Interviewer: The target is a bacterial NADPH-dependent 7-cyano-7-deazaguanine reductase.

Target sequence: MLQFWPRSTRTITDRPRRSHSDMSTLETFPNPQPGRDYEIAIRCPEFTSVCPKTGLPDFGEIRITYVPDARCLELKSLKYYLIDFRNKGIFYEAVTNQILEDLVAACHPRRMTVVGDFSVRGGIATTVTATYPSAHPHRA

Starting nanobody: QVQLQESGGGLVQAGGSLRLSCAASGNAEDISNLGWYRQAPGKEREFVAAILRDGDTFYADSVKGRFTISRDNAKNTVYLQMNSLKPEDTAVYYCASVKRDYWGQGTQVTVSS

Predicted structure:
Amino acid sequence: MLQFWPRSTRTITDRPRRSHSDMSTLETFPNPQPGRDYEIAIRCPEFTSVCPKTGLPDFGEIRITYVPDARCLELKSLKYYLIDFRNKGIFYEAVTNQILEDLVAACHPRRMTVVGDFSVRGGIATTVTATYPSAHPHRA
Amino acid sequence: QVQLQESGGGLVQAGGSLRLSCAASGNAEDISNLGWYRQAPGKEREFVAAILRDGDTFYADSVKGRFTISRDNAKNTVYLQMNSLKPEDTAVYYCASVKRDYWGQGTQVTVSS
């Protein structure tokens, strides 16, 4: 399978990817068990983005845990959505929060947590956790 | 448990070529995304190249166009083809998981003038 897909599998069979507005569209399908709270956990161990400061790749794992409401995330579209970050210069904190926002907008879950677990760099390992719904001290 | 074993280092003249190998064993997920790092004397370890499970590759700017990373999945082996070698490529080369959780012992590459 790997040698069948070129380095950027998006050049032959992939959807076009040009800008942030050209990020692969997240797709969803109807929740098959809407009357039950159940948790879906997705691990994306091949996540990569670009460090804005150095221009070098940042390697990490994105973990998504959510309780679906009406709709579930479609995994093929999720794969391509995450791949689009491979050439995006973005800090760990920003990318984790952006993924949460985009996934919530796509599937409107009852709750969701996105964890970005990023590789050791300079002796420091970073984990970023973003949660929906969030609590704010100044909510109206 | 993960084991990463480098081979193929040695002494080579400037302009020459070497091919490094990294034989990997362990849990398939832990050895799916591998790369090469190098450390010259008195310098910090630096990223060289990486290859992901899906075949996507990454290179440091200093080696682009000269080095090629590839994989033989049947042998669980990752290769670094190093062409047009320069004295500044002299270093110990380490195979590692891209998350840097697992490291090989390193292989010395020495490029003489």

Every structure and outcome here comes from computer prediction, and none from a laboratory measurement.

Numbering each chain sequentially, the first round changes the binder's Ser32 to Arg in CDR1, and Lys99 to Arg and Asp101 to Gly in CDR3. What happens?

Designer: The starting nanobody has no reliable placement on the target, so these residues have no known partners. Predicted affinity falls. The variant has no dependable pose either, leaving no contacts to explain why.

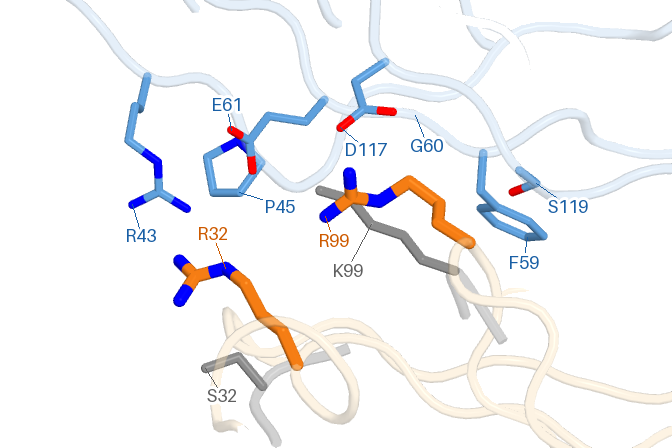
Lys99 to Arg and Ser32 to Arg near target Arg43, Phe59 and Asp117, with old side chains gray, new ones orange and target residues blue. Dashes in these pictures mark polar contacts in a single prediction; only those that persist from model to model count as bonds in the text.

Interviewer: What about Leu52 to Tyr, Gly55 to Lys and Asp56 to Asn, all in CDR2?

Designer: Again, the original contacts are unknown. Against the start, predicted affinity falls. The loop becomes bulkier and more positive, but the model still cannot place it.

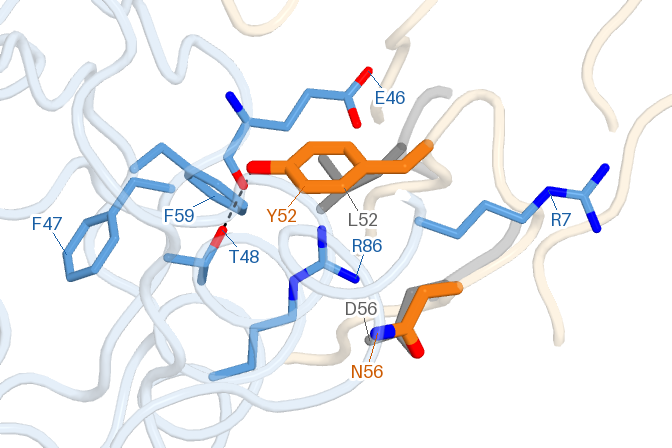
Leu52 to Tyr and Asp56 to Asn, with target Glu46, Phe59 and Arg86.

Interviewer: And Ala50 to Val with Asp56 to Leu?

Designer: Neither of these CDR2 residues has an established partner. The pair lowers predicted affinity, and the more hydrophobic loop yields no trustworthy complex.

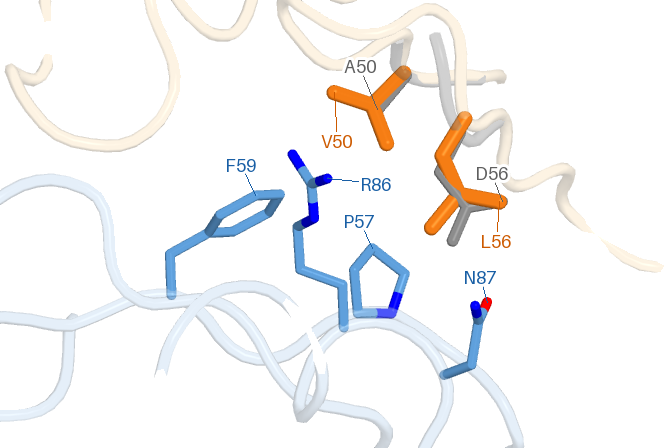
Asp56 to Leu and Ala50 to Val near target Pro57, Phe59 and Arg86, with the old binder overlaid on the new pose.

Interviewer: Next come Asp56 to His and Phe58 to Val in CDR2, with Arg100 to Trp in CDR3.

Designer: What the old residues touch is uncertain. Predicted affinity falls here too, and with the pose unresolved I cannot single out a cause.

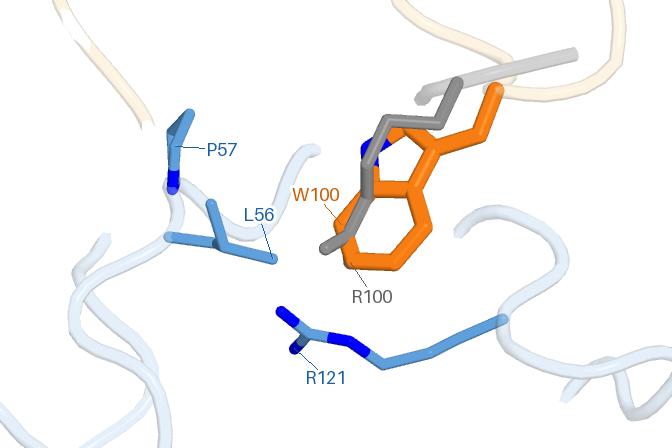
Arg100 to Trp near target Leu56, Pro57 and Arg121, with the old binder overlaid on the new pose.

Interviewer: How about Glu29 to Asp in CDR1, plus Val98 to Ile and Arg100 to His in CDR3?

Designer: These also begin without known contacts. The result is a fall in predicted affinity, with no credible pose to interpret. The start remains the running best.

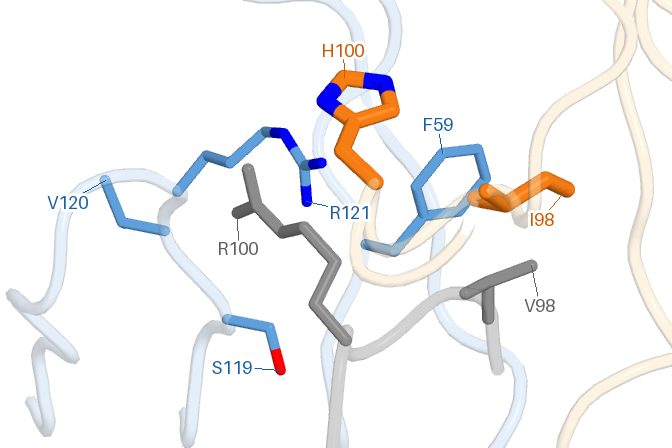
Val98 to Ile and Arg100 to His, with target Phe59, Val120 and Arg121.

Interviewer: What does Asp56 to Ala do alongside Lys99 to Arg?

Designer: Neither old residue has a defined place on the target. Predicted affinity rises, and both replacements enter the running best. An interface now emerges. Ala56 only grazes target Arg86, while Arg99 lies against the target's Gly60, hydrogen-bonds to Ser119 and the Asp117 backbone, and forms a salt bridge with Asp117.

Arginine's broad, charged tip can reach several acceptors at once, which probably suits this strand. But Arg99 was also in the first round's losing variant, so the accompanying replacements matter.

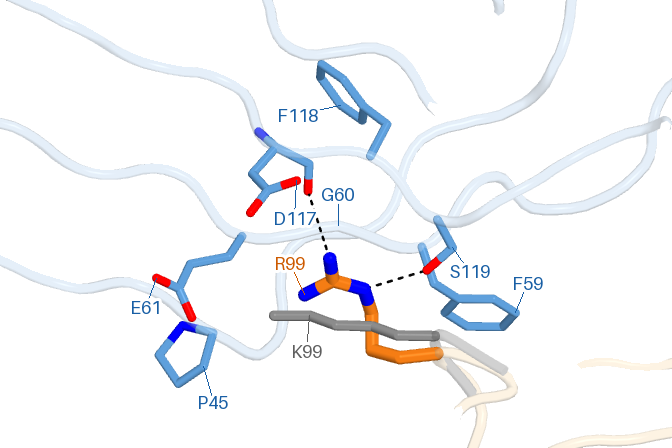
Lys99 to Arg, with target Gly60, Asp117 and Ser119.

Interviewer: From there, what about Asn33 to Ile in CDR1, with Leu52 to Thr and Arg53 to Ile in CDR2?

Designer: Asn33 and Arg53 both rest against target Glu46, with Arg53 forming a salt bridge, and Leu52 meets target Phe59. Predicted affinity falls sharply, and the model no longer settles on a pose. Removing a charge pair while shrinking a hydrophobic contact may be too much together.

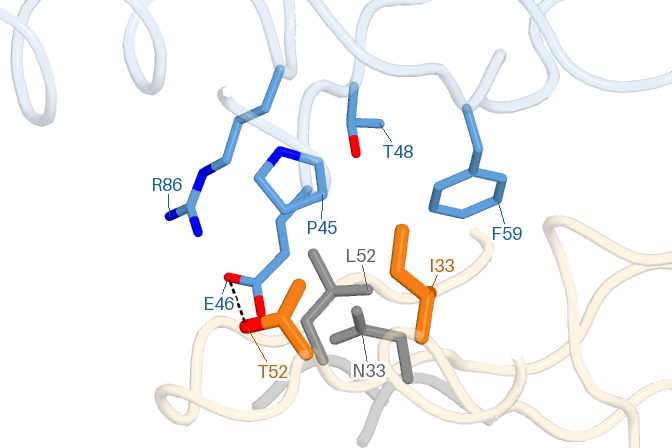
Asn33 to Ile and Leu52 to Thr, with target Glu46, Thr48 and Phe59.

Interviewer: The next round stays within CDR1: Glu29 to Asp, Ser32 to Arg and Asn33 to Val.

Designer: Glu29 pairs with target Arg43 but sits near the like-charged target Glu61. Ser32 has no consistent partner, and Asn33 touches target Glu46. Predicted affinity rises substantially, so all three join the running best.

The shorter Asp29 keeps the Arg43 salt bridge without the close approach to Glu61. Arg32 lies along target Pro45 and Glu46 and pairs with the latter's charge, although it is near the positive Arg43. Val33 meets target Phe59, and binder Leu52 gains contact with Glu46.

Meanwhile, binder Arg53 loses its packing and salt bridge with Glu46, and binder Arg100 loses a hydrogen bond to the target's Val120 backbone. Better charge placement and more cover for Phe59 plausibly outweigh those losses, though the credit belongs to the set.

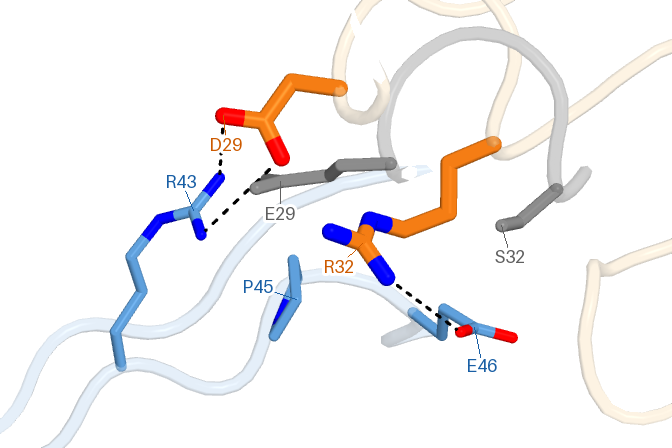
Ser32 to Arg and Glu29 to Asp, with target Arg43, Pro45 and Glu46.

Interviewer: What follows from Arg32 to Phe and Arg53 to Gly?

Designer: Arg32 has those contacts with target Pro45 and Glu46, and Arg53 hydrogen-bonds to Glu46 through its backbone. Predicted affinity falls. Phe32 preserves the packing, Gly53 preserves the backbone bond, and binder Leu52 even reaches target Arg86. The salt bridge is gone, however. Losing positive charge near Glu46 could be the cost, as could a floppier loop with glycine.

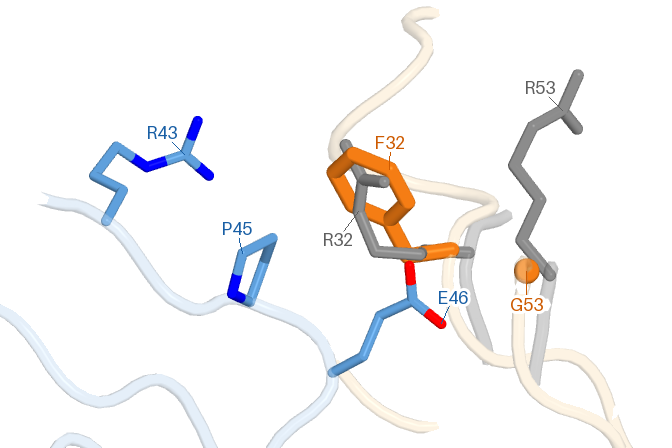
Arg32 to Phe and Arg53 to Gly, with target Arg43, Pro45 and Glu46.

Interviewer: And Arg32 to Glu with Leu52 to His?

Designer: Arg32 pairs with target Glu46, while Leu52 sits against Glu46 and Phe59. There is a large fall in predicted affinity, and the pose shifts. Glu32 touches Glu46 and makes a backbone hydrogen bond, but puts acid beside acid. His52 hydrogen-bonds to target Thr48 and Arg86 and leaves Phe59. Binder Asp29 also loses target Arg43, and binder Phe58 loses Phe59. Repulsion and lost hydrophobic contact likely outweigh the new bonds.

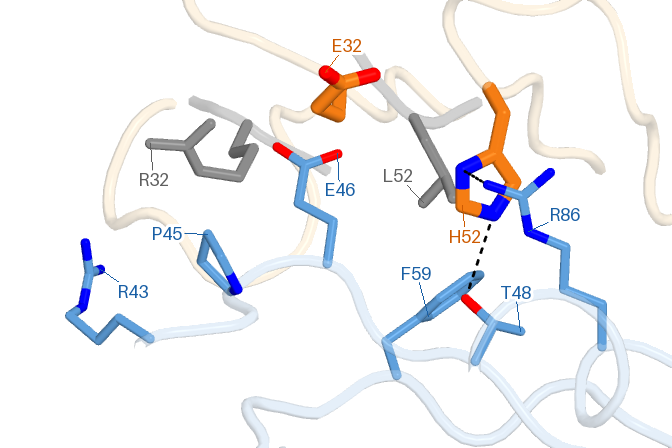
Leu52 to His and Arg32 to Glu, with target Glu46, Thr48, Phe59 and Arg86.

Interviewer: How does the running best take Ala56 to Arg and Arg99 to Leu?

Designer: Ala56 just brushes target Arg86. Arg99 lies against the target's Phe59, Gly60 and Ser119, with polar bonds to Asp117 and Ser119. Predicted affinity falls steeply, and no reliable pose remains. Leucine's side chain cannot make those bonds, and Arg56 might also repel Arg86.

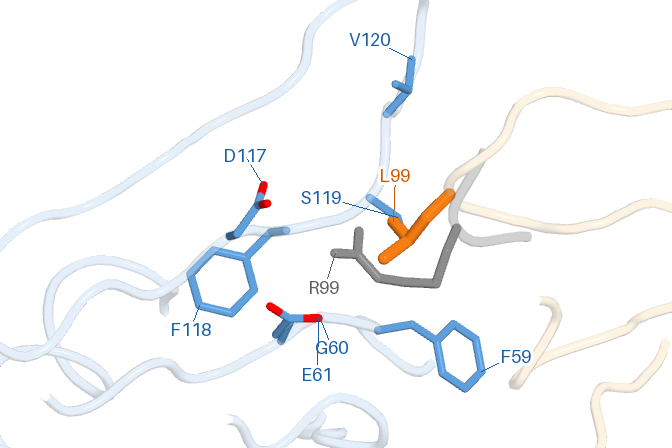
Arg99 to Leu near target Phe59, Asp117 and Ser119, with the variant overlaid on the earlier design's pose.

Interviewer: What about Phe58 to Gly with Arg99 to Tyr?

Designer: Binder Phe58 spans target Thr48, Pro57, Phe59 and Arg86, and Arg99 holds target Asp117. Together the replacements bring a large fall in predicted affinity and leave the placement uncertain. Glycine removes the ring entirely, while tyrosine can hydrogen-bond but offers no positive charge. Either loss could matter.

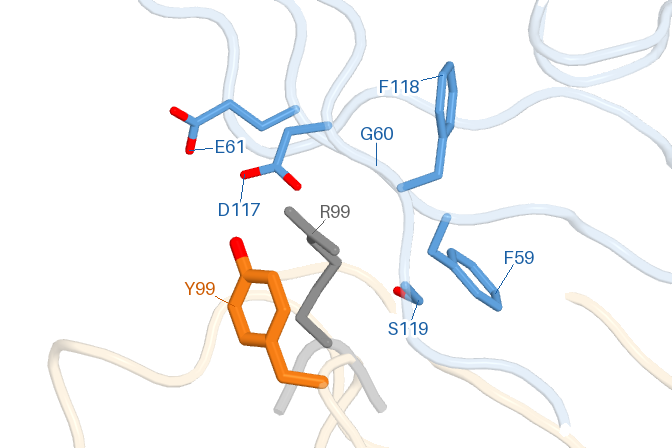
Arg99 to Tyr near target Gly60, Asp117 and Ser119, with the variant overlaid on the earlier design's pose.

Interviewer: And at the same positions, Phe58 to Trp and Arg99 to Met?

Designer: The same contacts around target Phe59 and Asp117 are at stake. Predicted affinity again falls a long way, without a dependable pose. Tryptophan is aromatic but may be too large, and methionine has much of arginine's reach without its charge.

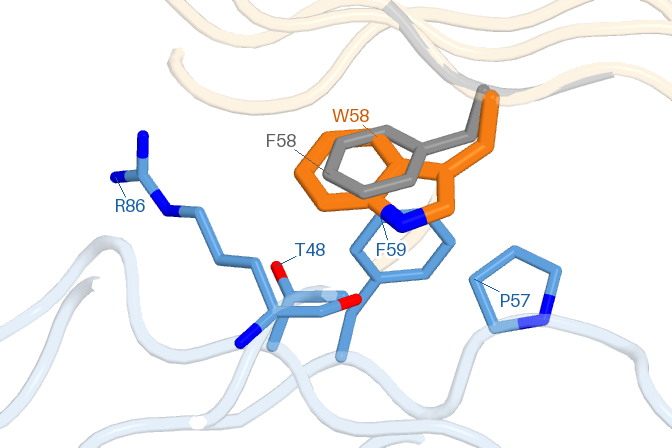
Phe58 to Trp near target Thr48, Pro57, Phe59 and Arg86, with the variant overlaid on the earlier design's pose.

Interviewer: Next are Arg32 to Leu, Ala56 to Gln and Phe58 to Leu.

Designer: Arg32 engages target Pro45 and Glu46, Ala56 skims target Arg86, and Phe58 covers the patch around target Phe59. Predicted affinity falls heavily, and the model cannot place the binder with confidence. Arg99 is intact, so it evidently cannot hold the complex alone. Losing Phe58's flat ring is a plausible cause, but the other replacements may contribute.

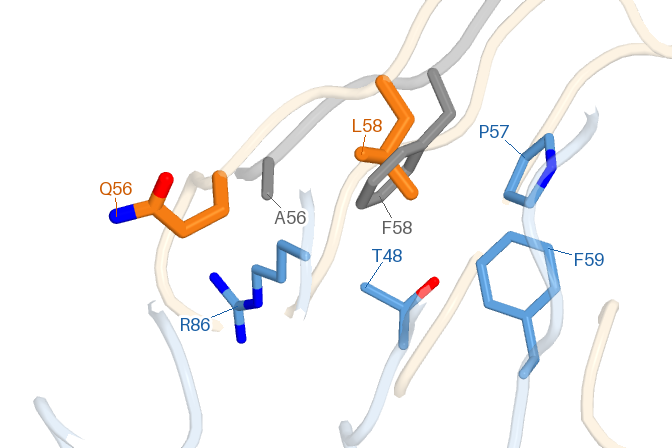
Phe58 to Leu and Ala56 to Gln, with target Thr48, Pro57, Phe59 and Arg86.

Interviewer: What happens with Leu52 to Gln and Asp101 to Lys?

Designer: Leu52 contacts target Glu46 and Phe59, and Asp101 lightly touches target Val120. Predicted affinity falls. Gln52 stays against Glu46 and hydrogen-bonds to its backbone and to target Thr48 and Arg86. Lys101 rests on Val120 and bonds to its backbone. Yet Gln52, like His52, gives up Phe59. Buried polar groups must shed water, so their new bonds may not repay the lost hydrophobic contact.

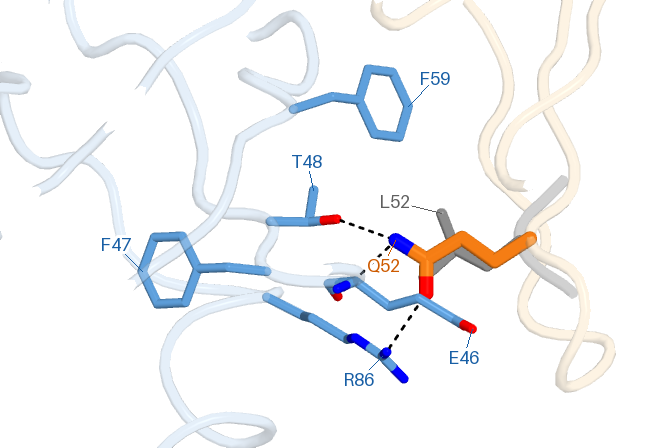
Leu52 to Gln, with target Glu46, Thr48, Phe59 and Arg86.

Interviewer: How about Ala28 to Pro in CDR1 and Asp54 to Ser in CDR2?

Designer: Ala28 has no regular partner. Asp54 forms a salt bridge with target Arg86, but its backbone bond to target Glu46 holds two negative charges close. Predicted affinity rises, and both replacements pass into the running best.

Ser54 keeps the backbone bond and adds a side-chain hydrogen bond to Glu46. The Arg86 salt bridge goes, as does the one between binder Arg32 and Glu46. Replacing a repelling acid with a hydroxyl probably helps. Pro28 makes no steady contact, though it might stiffen its loop.

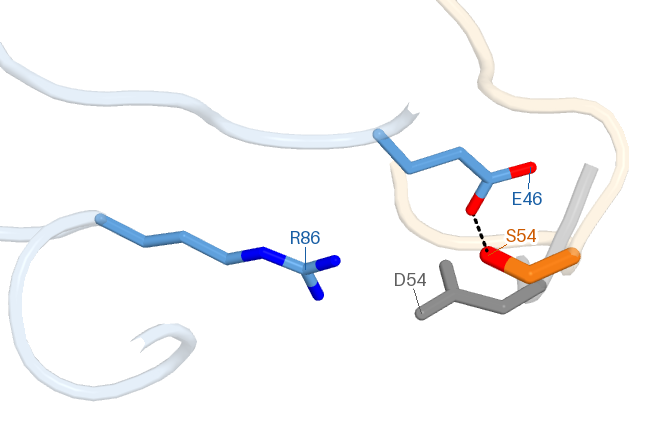
Asp54 to Ser, with target Glu46 and Arg86.

Interviewer: And Val33 to Tyr, Arg99 to His and Asp101 to Val?

Designer: Val33 touches target Phe59, Arg99 lies along the target's Phe59, Gly60 and Ser119 while bonding to Asp117, and Asp101 rests on target Val120. Predicted affinity falls markedly, leaving no convincing pose. Histidine is shorter than arginine and mostly neutral, and tyrosine may crowd the space valine fills.

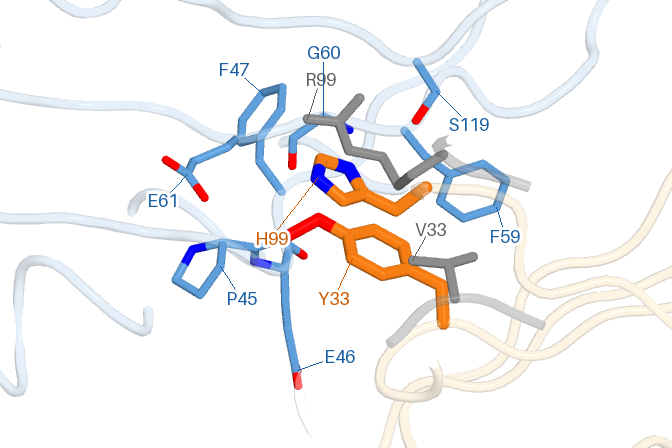
Arg99 to His and Val33 to Tyr, with target Glu46, Phe59 and Ser119.

Interviewer: Which design comes out best overall?

Designer: The one combining Ala28 to Pro, Glu29 to Asp, Ser32 to Arg, Asn33 to Val, Asp54 to Ser, Asp56 to Ala and Lys99 to Arg. Its predicted affinity is far above the start's, and its interface is modelled with confidence.

Final sequence: QVQLQESGGGLVQAGGSLRLSCAASGNPDDIRVLGWYRQAPGKEREFVAAILRSGATFYADSVKGRFTISRDNAKNTVYLQMNSLKPEDTAVYYCASVRRDYWGQGTQVTVSS

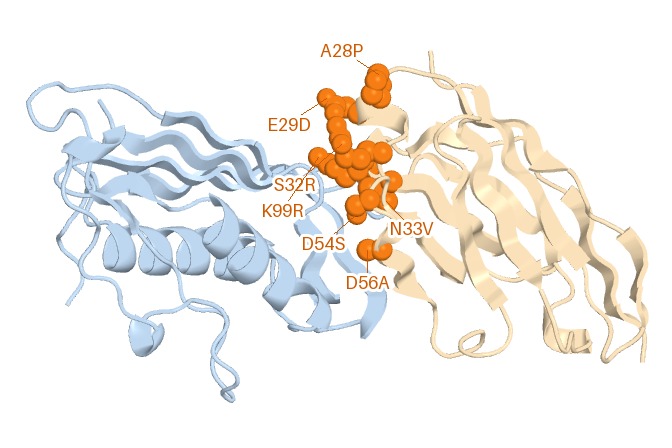
The whole final complex, with the target pale blue, the binder pale orange and side chains that differ from the start as orange spheres.

Interviewer: So what does this target want from a binder?

Designer: The predictions favor hydrophobic cover for target Phe59, supplied by binder Val33, Ala50, Leu52, Phe58 and Val98. Phe58 also reaches target Thr48 and Pro57, while the binder's framework Phe47 meets target Leu56 and Pro57.

Around that core, they favor arginine at binder position 99 for target Asp117, a short acid at 29 for target Arg43, and a small neutral hydrogen-bonding residue at 54 for target Glu46. Arg32 lies along target Pro45 and Glu46, though its salt bridge appears dispensable. Alanine suits binder position 56, and Asp101 contacts target Val120.

They disfavor acids beside target Glu46, polar substitutes for binder Leu52, resizing binder Phe58 and removing the charge of binder Arg99. Every round combines replacements, so these preferences are inferences about the modelled interface, and actual binding remains unknown.